# Exploring side-chain changes in a minibinder for an acylphosphatase-like protein

The surface this binder covers is a loop rich in aromatic side chains, together with neighbouring helices that carry lysine and arginine. It belongs to the target, an acylphosphatase-like domain-containing protein from the Parcubacteria group.

Target sequence: MIKSIESTIWGKSLNHKYVLWVYNNATRLELKGIVFFKNDGSIKIIAEGEEKNLLFFIKKLQCGRYFFPIFSQIENFSIVWQTPKHEFENFSISEALE

Starting minibinder, 79 residues: SDALEREILRRLAAGDRDIEGIARRVAEIVIEGGYTLAAISRGERLLARHRAAFEDDEHARDVLDELEEQLEELRRRAQ

Modelled complex:
């Protein structure tokens, strides 16, 4: 069953490498959607796909790309489940306009 | 720790290709060793010893490169 999530991630370690990491994981999980920086430096993600793959994706987002906890500085994390709008052809990184 | 290293070697000998899980076990050696230079070096040696087995696997290379970058940063902080 196709599902959709909207996630916002706040933290001090969030950079272009983290965004690329999100993109690679979403693509590997066959998700469609978008990731981008918001003006406040947080990251917003919209992802659509099979529920099983979305649940796995959520777990990866919560753990982050760091193998060592002393590097991870995710301060807050939100997930909202929503109705899929089927508006994405792939998963992409948006070039943020401030 | 010797137990974590034996587990890594056992998984590799069995053909286990869960590179993310293996990489996290390498990281645990460093964490259990208290982020000392000796523990970091042990993690680096394990990574180098087994990198060649994954040279033709793009995902595995990316995982190991990320682990190596993070080990290098730990070393900088420890010095």
């Amino acid at each position: 069953m196709i599902k959709s999530i909207e996630s916002t991630i706040w933290g001090k370690s969030l950079n272009h490498k983290y965004v690329l990491w999100v993109y690679n994981n979403a693509t590997r999980l066959e998700l469609k959607g978008i990731v981008f920086f918001k003006n406040d430096g947080s990251i917003k993600i919209i992802a659509e796909g099979e529920e099983k793959n979305l649940l796995f994706f959520i777990k990866k987002l919560q753990c982050g790309r760091y193998f060592f906890p002393i590097f991870s500085q995710i301060e807050n994390f939100s997930i909202v489940w929503q109705t899929p709008k089927h508006e994405f052809e792939n998963f992409s990184i948006s070039e943020a306009l401030e | 720790s010797d137990a974590l290293e034996r587990e890594i070697l056992r998984r590799l000998a069995a053909g286990d290709r869960d590179i993310e899980g293996i990489a996290r076990r390498v990281a645990e050696i460093v964490i259990e060793g208290g982020y000392t230079l000796a523990a970091i070096s042990r993690g680096e040696r394990l990574l180098a010893r087994h990198r060649a087995a994954f040279e033709d696997d793009e995902h595995a290379r990316d995982v190991l490169d990320e682990l190596e970058e993070q080990l290098e940063e730990l070393r900088r902080r420890a010095q």

All structures and binding outcomes here are computed, and confirming them would take experiments. Each candidate changes binder residues in the running best, initially the starting design.

## A23V/E58D/H59F/E66D

Honestly, the A23V/E58D/H59F/E66D mutant looks like a large improvement in predicted binding. The binder shifts on the target. In helix 4, H59 hydrogen-bonds to target R28, whereas F59 lies against target F56, K59, K60 and C63. The shorter D66 trades a salt bridge with target R65 for one with K60, plus a hydrogen bond to W21.

Binder D62 now pairs with target R28, though binder E20 loses its salt bridge. V23 keeps the contact with target F67, and D58 only grazes target F56. Phenylalanine plausibly suits the aromatic ring and lysine stems around it, but no change can take sole credit. All four carry forward.

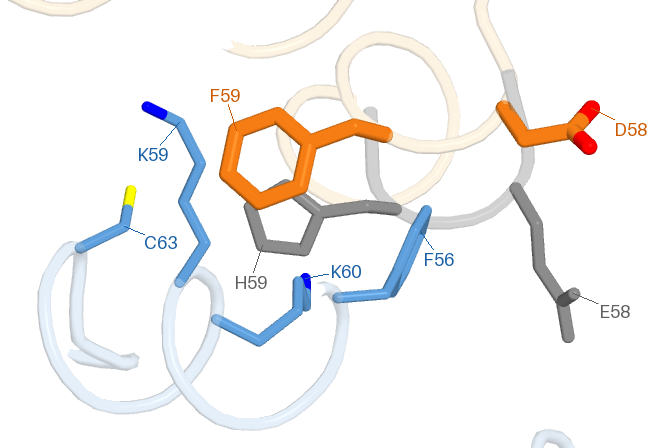
H59F and E58D beside target F56, K59, K60 and C63, with old side chains gray, new ones orange and target residues blue. In every panel, a dashed line is a polar contact in that particular model; the discussion ignores those that don't recur across predictions.

## V26L

Following V26L, this binder is predicted to bind more tightly. Neither side chain at this helix 2 position steadily touches the target. Nearby, binder E20 and A27 gain contacts with target C63 and F67 respectively, while binder D66 leaves F67. The larger leucine may adjust how the helix sits. V26L is kept.

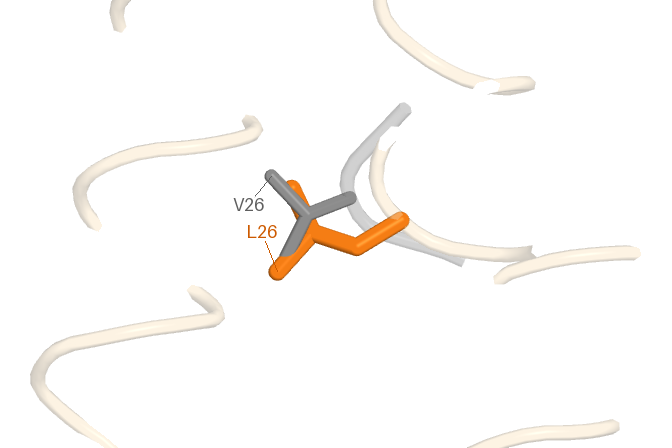
V26L, with no target residue near enough to draw.

## Y35I/F59W/D62T/Q70I

As far as predicted binding goes, Y35I/F59W/D62T/Q70I is strongly detrimental. No reliable complex emerges, so only the old contacts offer clues. Threonine lacks the charge D62 uses to pair with target R28 and K60, and isoleucine cannot make Q70's hydrogen bonds to the target backbone. Altering both aromatic residues may also matter. The running best stands.

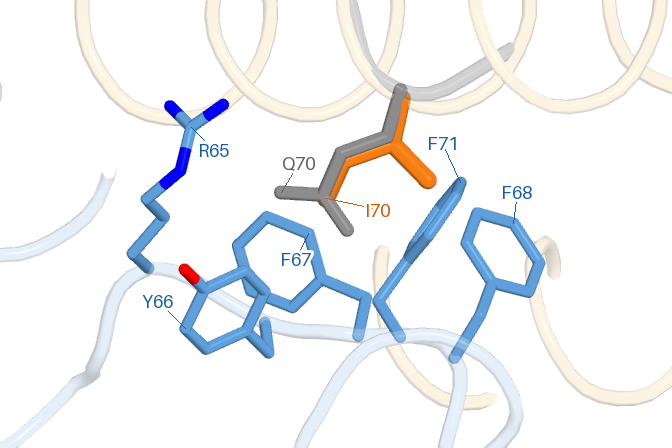
Q70I laid onto the earlier pose, beside target R65, Y66, F67, F68 and F71.

## E28A/H50M

The E28A/H50M mutant looks like an improvement in modelled binding. Neither position, in helices 2 and 3 respectively, has a lasting target contact before or after. However, binder R24 now hydrogen-bonds to the backbone of target C63 and Y66 and rests against F67. The benefit seems indirect, and the contacts do not reveal which change causes it. Both join the running best.

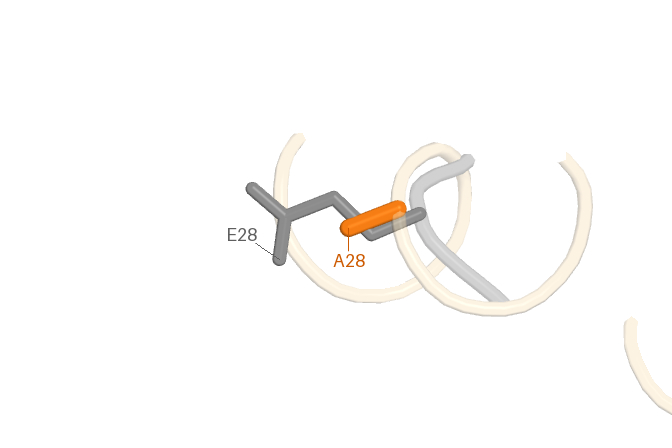
E28A, with no target residue close enough to show.

## V30W/F59K

Following V30W/F59K, the binder is expected to bind far less tightly, and its placement becomes uncertain. Tryptophan may crowd target F68, which V30 touches. Lysine would put a positive charge beside target K59 and K60, where F59 offers a neutral ring. Neither change is kept.

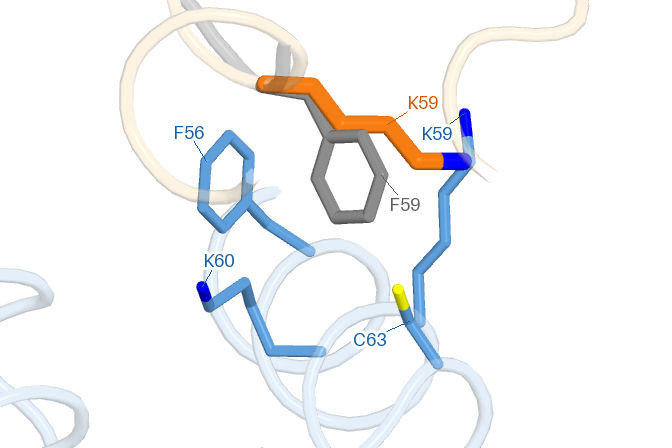
F59K laid onto the earlier pose, near target F56, K59, K60 and C63.

## M50L/F59E/D62E/D66E

For computed binding, M50L/F59E/D62E/D66E is highly detrimental. E59 loses the phenylalanine's packing, and E62 loses the salt bridges to target R28 and K60 despite keeping its charge. E66 leaves target W21 and K60 for K17, R65 and F67, while position 50 stays out of contact. Helix 4 appears to lose much of its hold on the target's helices, and the candidate is dropped.

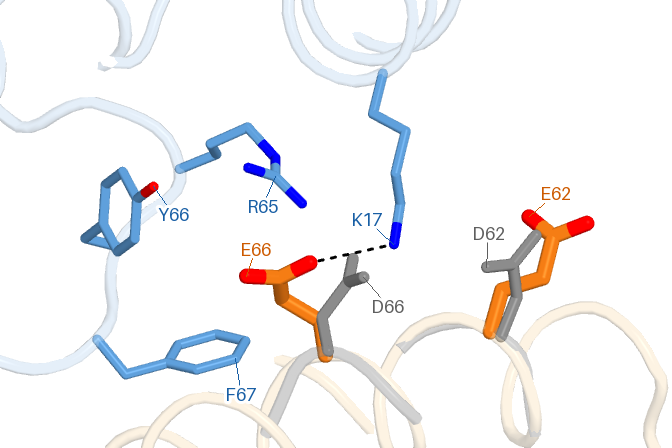
D66E and D62E, with target K17, R65, Y66 and F67.

## E20Q/F59E/D66E/L67V

The E20Q/F59E/D66E/L67V mutant looks like a big step backward in predicted binding. It has no dependable pose to interpret. It shares F59E/D66E with the previous candidate, which makes that pair suspect, and shortening L67 could also loosen packing against target F67 and F68. The running best is unchanged.

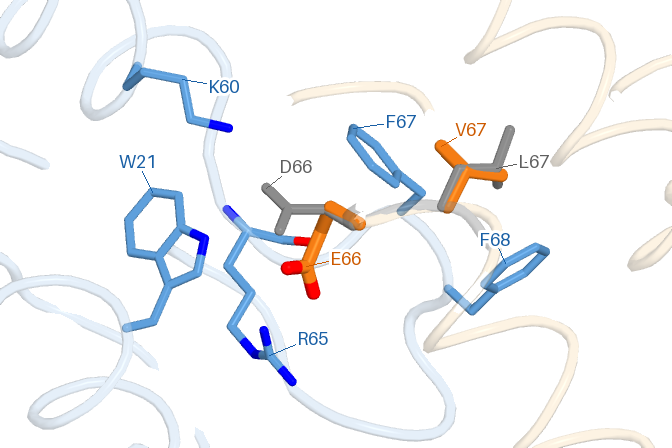
D66E and L67V laid onto the earlier pose, with target W21, K60, R65, F67 and F68.

## Y35M/E69W/L74V/R77L

Following Y35M/E69W/L74V/R77L, predicted binding is much weaker, and the binder cannot be placed with confidence. In the running best, Y35, L74 and R77 together cover target F68, I70 and F71, while E69 pairs with target R65. Smaller side chains may expose that hydrophobic stretch, and tryptophan cannot form the salt bridge. None carries forward.

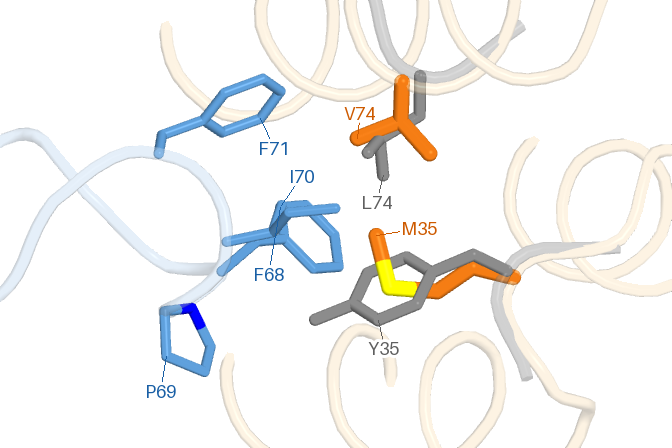
L74V and Y35M laid onto the earlier pose, beside target F68, P69, I70 and F71.

## E20F/Y35M

As far as modelled binding goes, E20F/Y35M is very detrimental. F20 touches target C63 as glutamate does, but M35, in a binder loop, loses tyrosine's contacts with target F68 and I70. Binder R24 also releases target Y66 and F67. A flexible methionine may be a poor substitute for a broad ring, although its effect is not isolated. The pair is discarded.

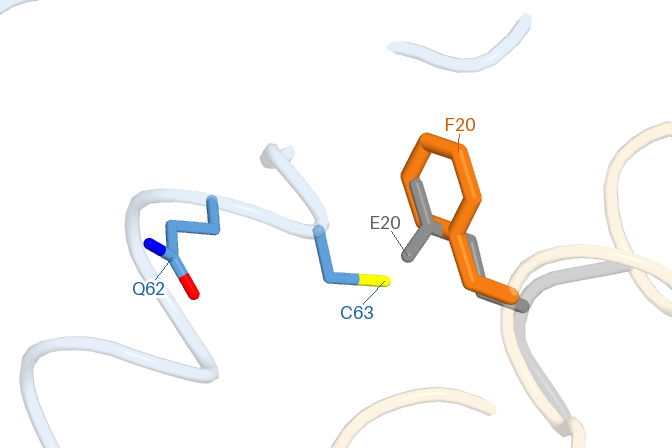
E20F next to target Q62 and C63.

## A27L

Honestly, the A27L mutant looks like a major setback for predicted binding. Alanine sits against target F67 and F68, whereas leucine meets Y66 and F68. Some contacts appear elsewhere, but binder V23 loses target F67, and binder R24 loses its backbone hydrogen bonds. The extra bulk probably disturbs the close fit of helix 2. Alanine stays.

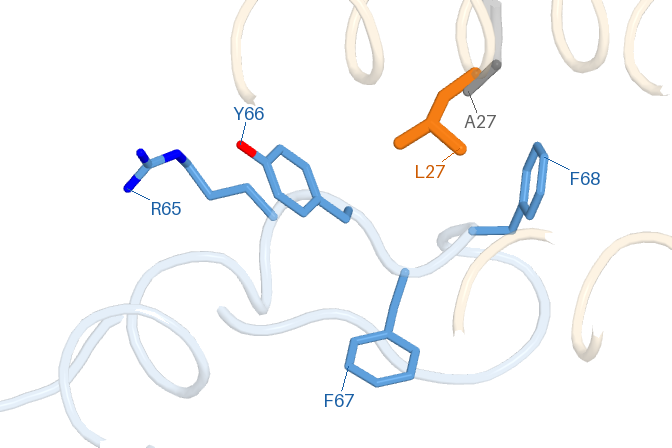
A27L beside target R65, Y66, F67 and F68.

## D66E

Following D66E alone, the binder is predicted to bind far less tightly. Aspartate hydrogen-bonds to target W21 and pairs with K60, while glutamate pairs with R65 and touches F67. Because the charge is identical, the likely issue is reach: an extra methylene steers the carboxylate toward different partners. This suggests that E66D contributes to the first candidate's gain. D66 is retained.

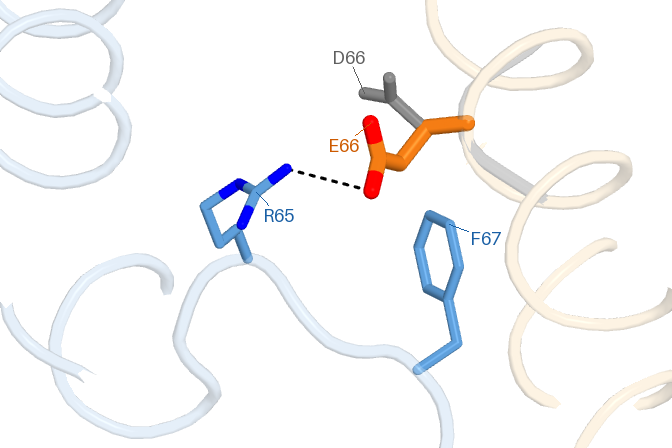
D66E with target R65 and F67.

## V63Y/L74T

In terms of expected binding, V63Y/L74T is severely detrimental, and no trustworthy pose results. Tyrosine may be too large for V63's place against target C63 and F67. Threonine is shorter and more polar than L74, which meets target F68 and F71. Either could be responsible, and both are dropped.

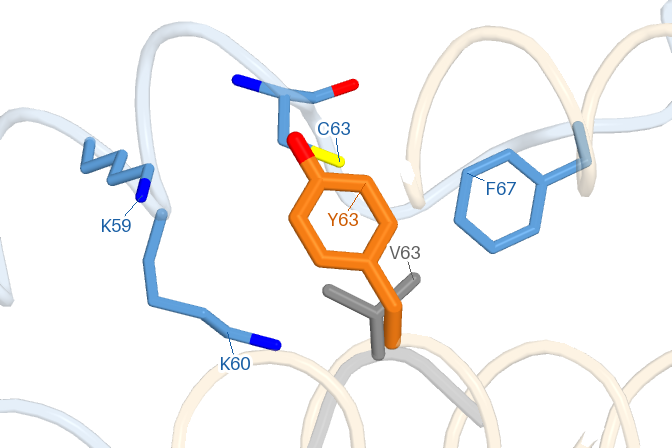
V63Y laid onto the earlier pose, near target K59, K60, C63 and F67.

## Q70F

The Q70F mutant looks like a step backward in computed binding. Glutamine hydrogen-bonds to the backbone of target R65 and F67 while touching F68 and F71. Phenylalanine lies against R65, Y66, F68 and F71 but cannot make those bonds, and binder R24 loses target Y66 and F67. Even on an aromatic loop, added packing apparently does not repay lost polar contacts. Q70 remains.

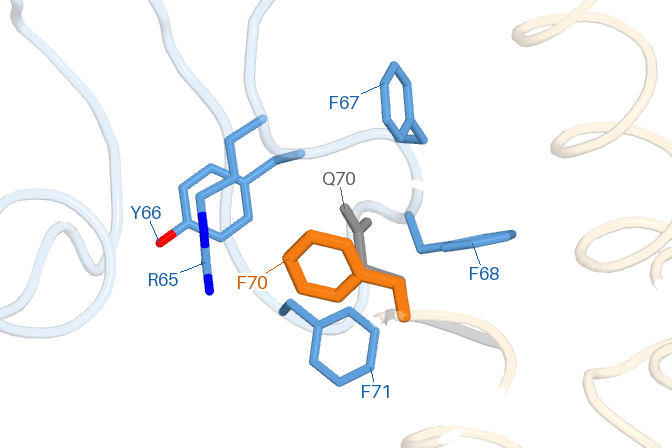
Q70F among target R65, Y66, F67, F68 and F71.

## E20L/R24V

Following E20L/R24V, modelled binding is far weaker. L20 preserves the contact with target C63, but V24 loses arginine's backbone hydrogen bonds and its contact with target F67. Valine presumably lacks the necessary length and polar tip. Binder D66 also loses its packing against target W21 and its salt bridge to K60. The running best holds.

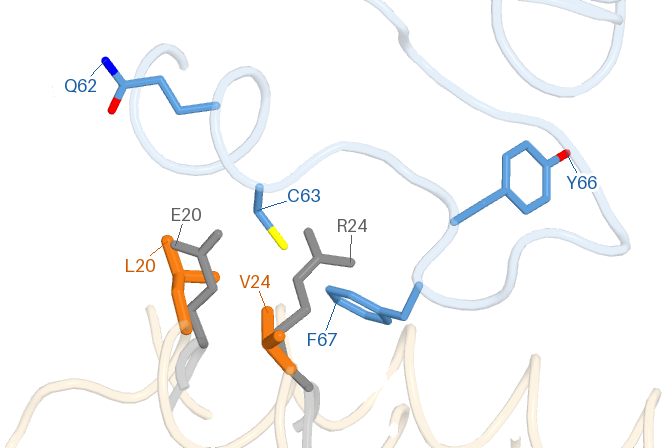
E20L and R24V beside target Q62, C63, Y66 and F67.

## E20Q/E69G/E73Q/R77F

As far as predicted binding goes, E20Q/E69G/E73Q/R77F is detrimental. Q20 and Q73 keep their contacts with target C63 and F71 respectively. However, G69 forfeits the salt bridge to target R65, F77 leaves target F71, and binder R24 loses target Y66 and F67. Glycine may also destabilize helix 4. These changes are set aside.

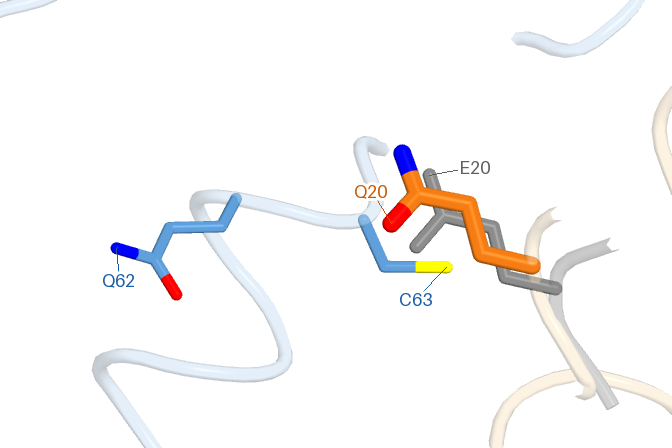
E20Q near target Q62 and C63.

## E20I/Q70F

The E20I/Q70F mutant looks like a large step backward in predicted binding. I20 adds a contact with target Y66, but F70 touches only target F67, and the backbone hydrogen bonds from binder positions 24 and 70 disappear. Binder R77 also approaches target K17, a potentially repulsive pairing. Neither change is adopted.

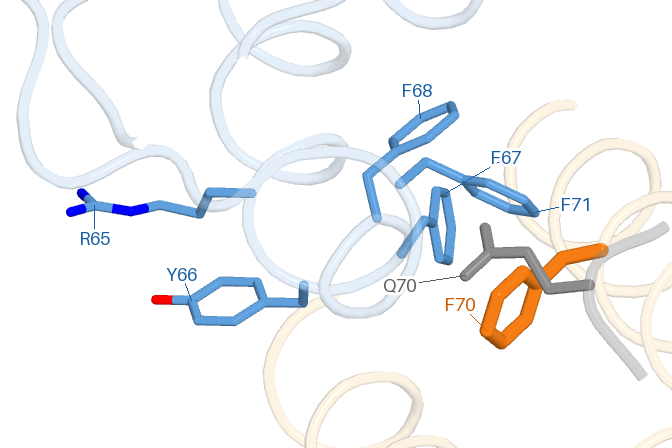
Q70F with target R65, Y66, F67, F68 and F71.

## The overall best design

The best design combines A23V/V26L/E28A/H50M/E58D/H59F/E66D. Its predicted binding is far better than the starting design's, and its interface is modelled with confidence.

Final sequence: SDALEREILRRLAAGDRDIEGIVRRLAAIVIEGGYTLAAISRGERLLARMRAAFEDDDFARDVLDDLEEQLEELRRRAQ

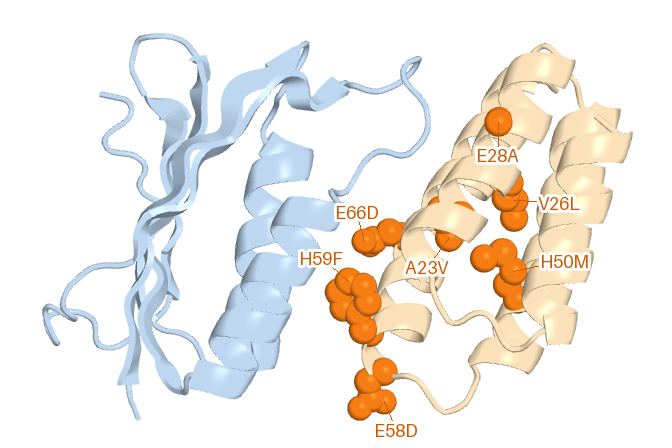
The final complex, with the target pale blue, the binder pale orange and side chains that differ from the start as orange spheres.

## What this target wants from a binder

The predictions favor close hydrophobic cover over the target loop from F67 to F71. Binder V23, A27, V30 and I31 supply it from helix 2, Y35 from a loop, and V63, L67, L71 and L74 from helix 4. They also favor polar side chains that reach the target backbone, as binder R24 and Q70 do.

Against the target's helices, the preferred binder has phenylalanine at 59 and short acidic side chains at 62 and 66, together serving target F56, R28, K60 and W21. Positions outside the interface can help too, as L26 shows.

Single changes argue against leucine's bulk at binder position 27, a longer acid at 66 and phenylalanine at 70. Combined changes suggest, less conclusively, avoiding a charge at 59, a large ring at 30 or 63, smaller residues at 24 or 74, and the loss of Y35.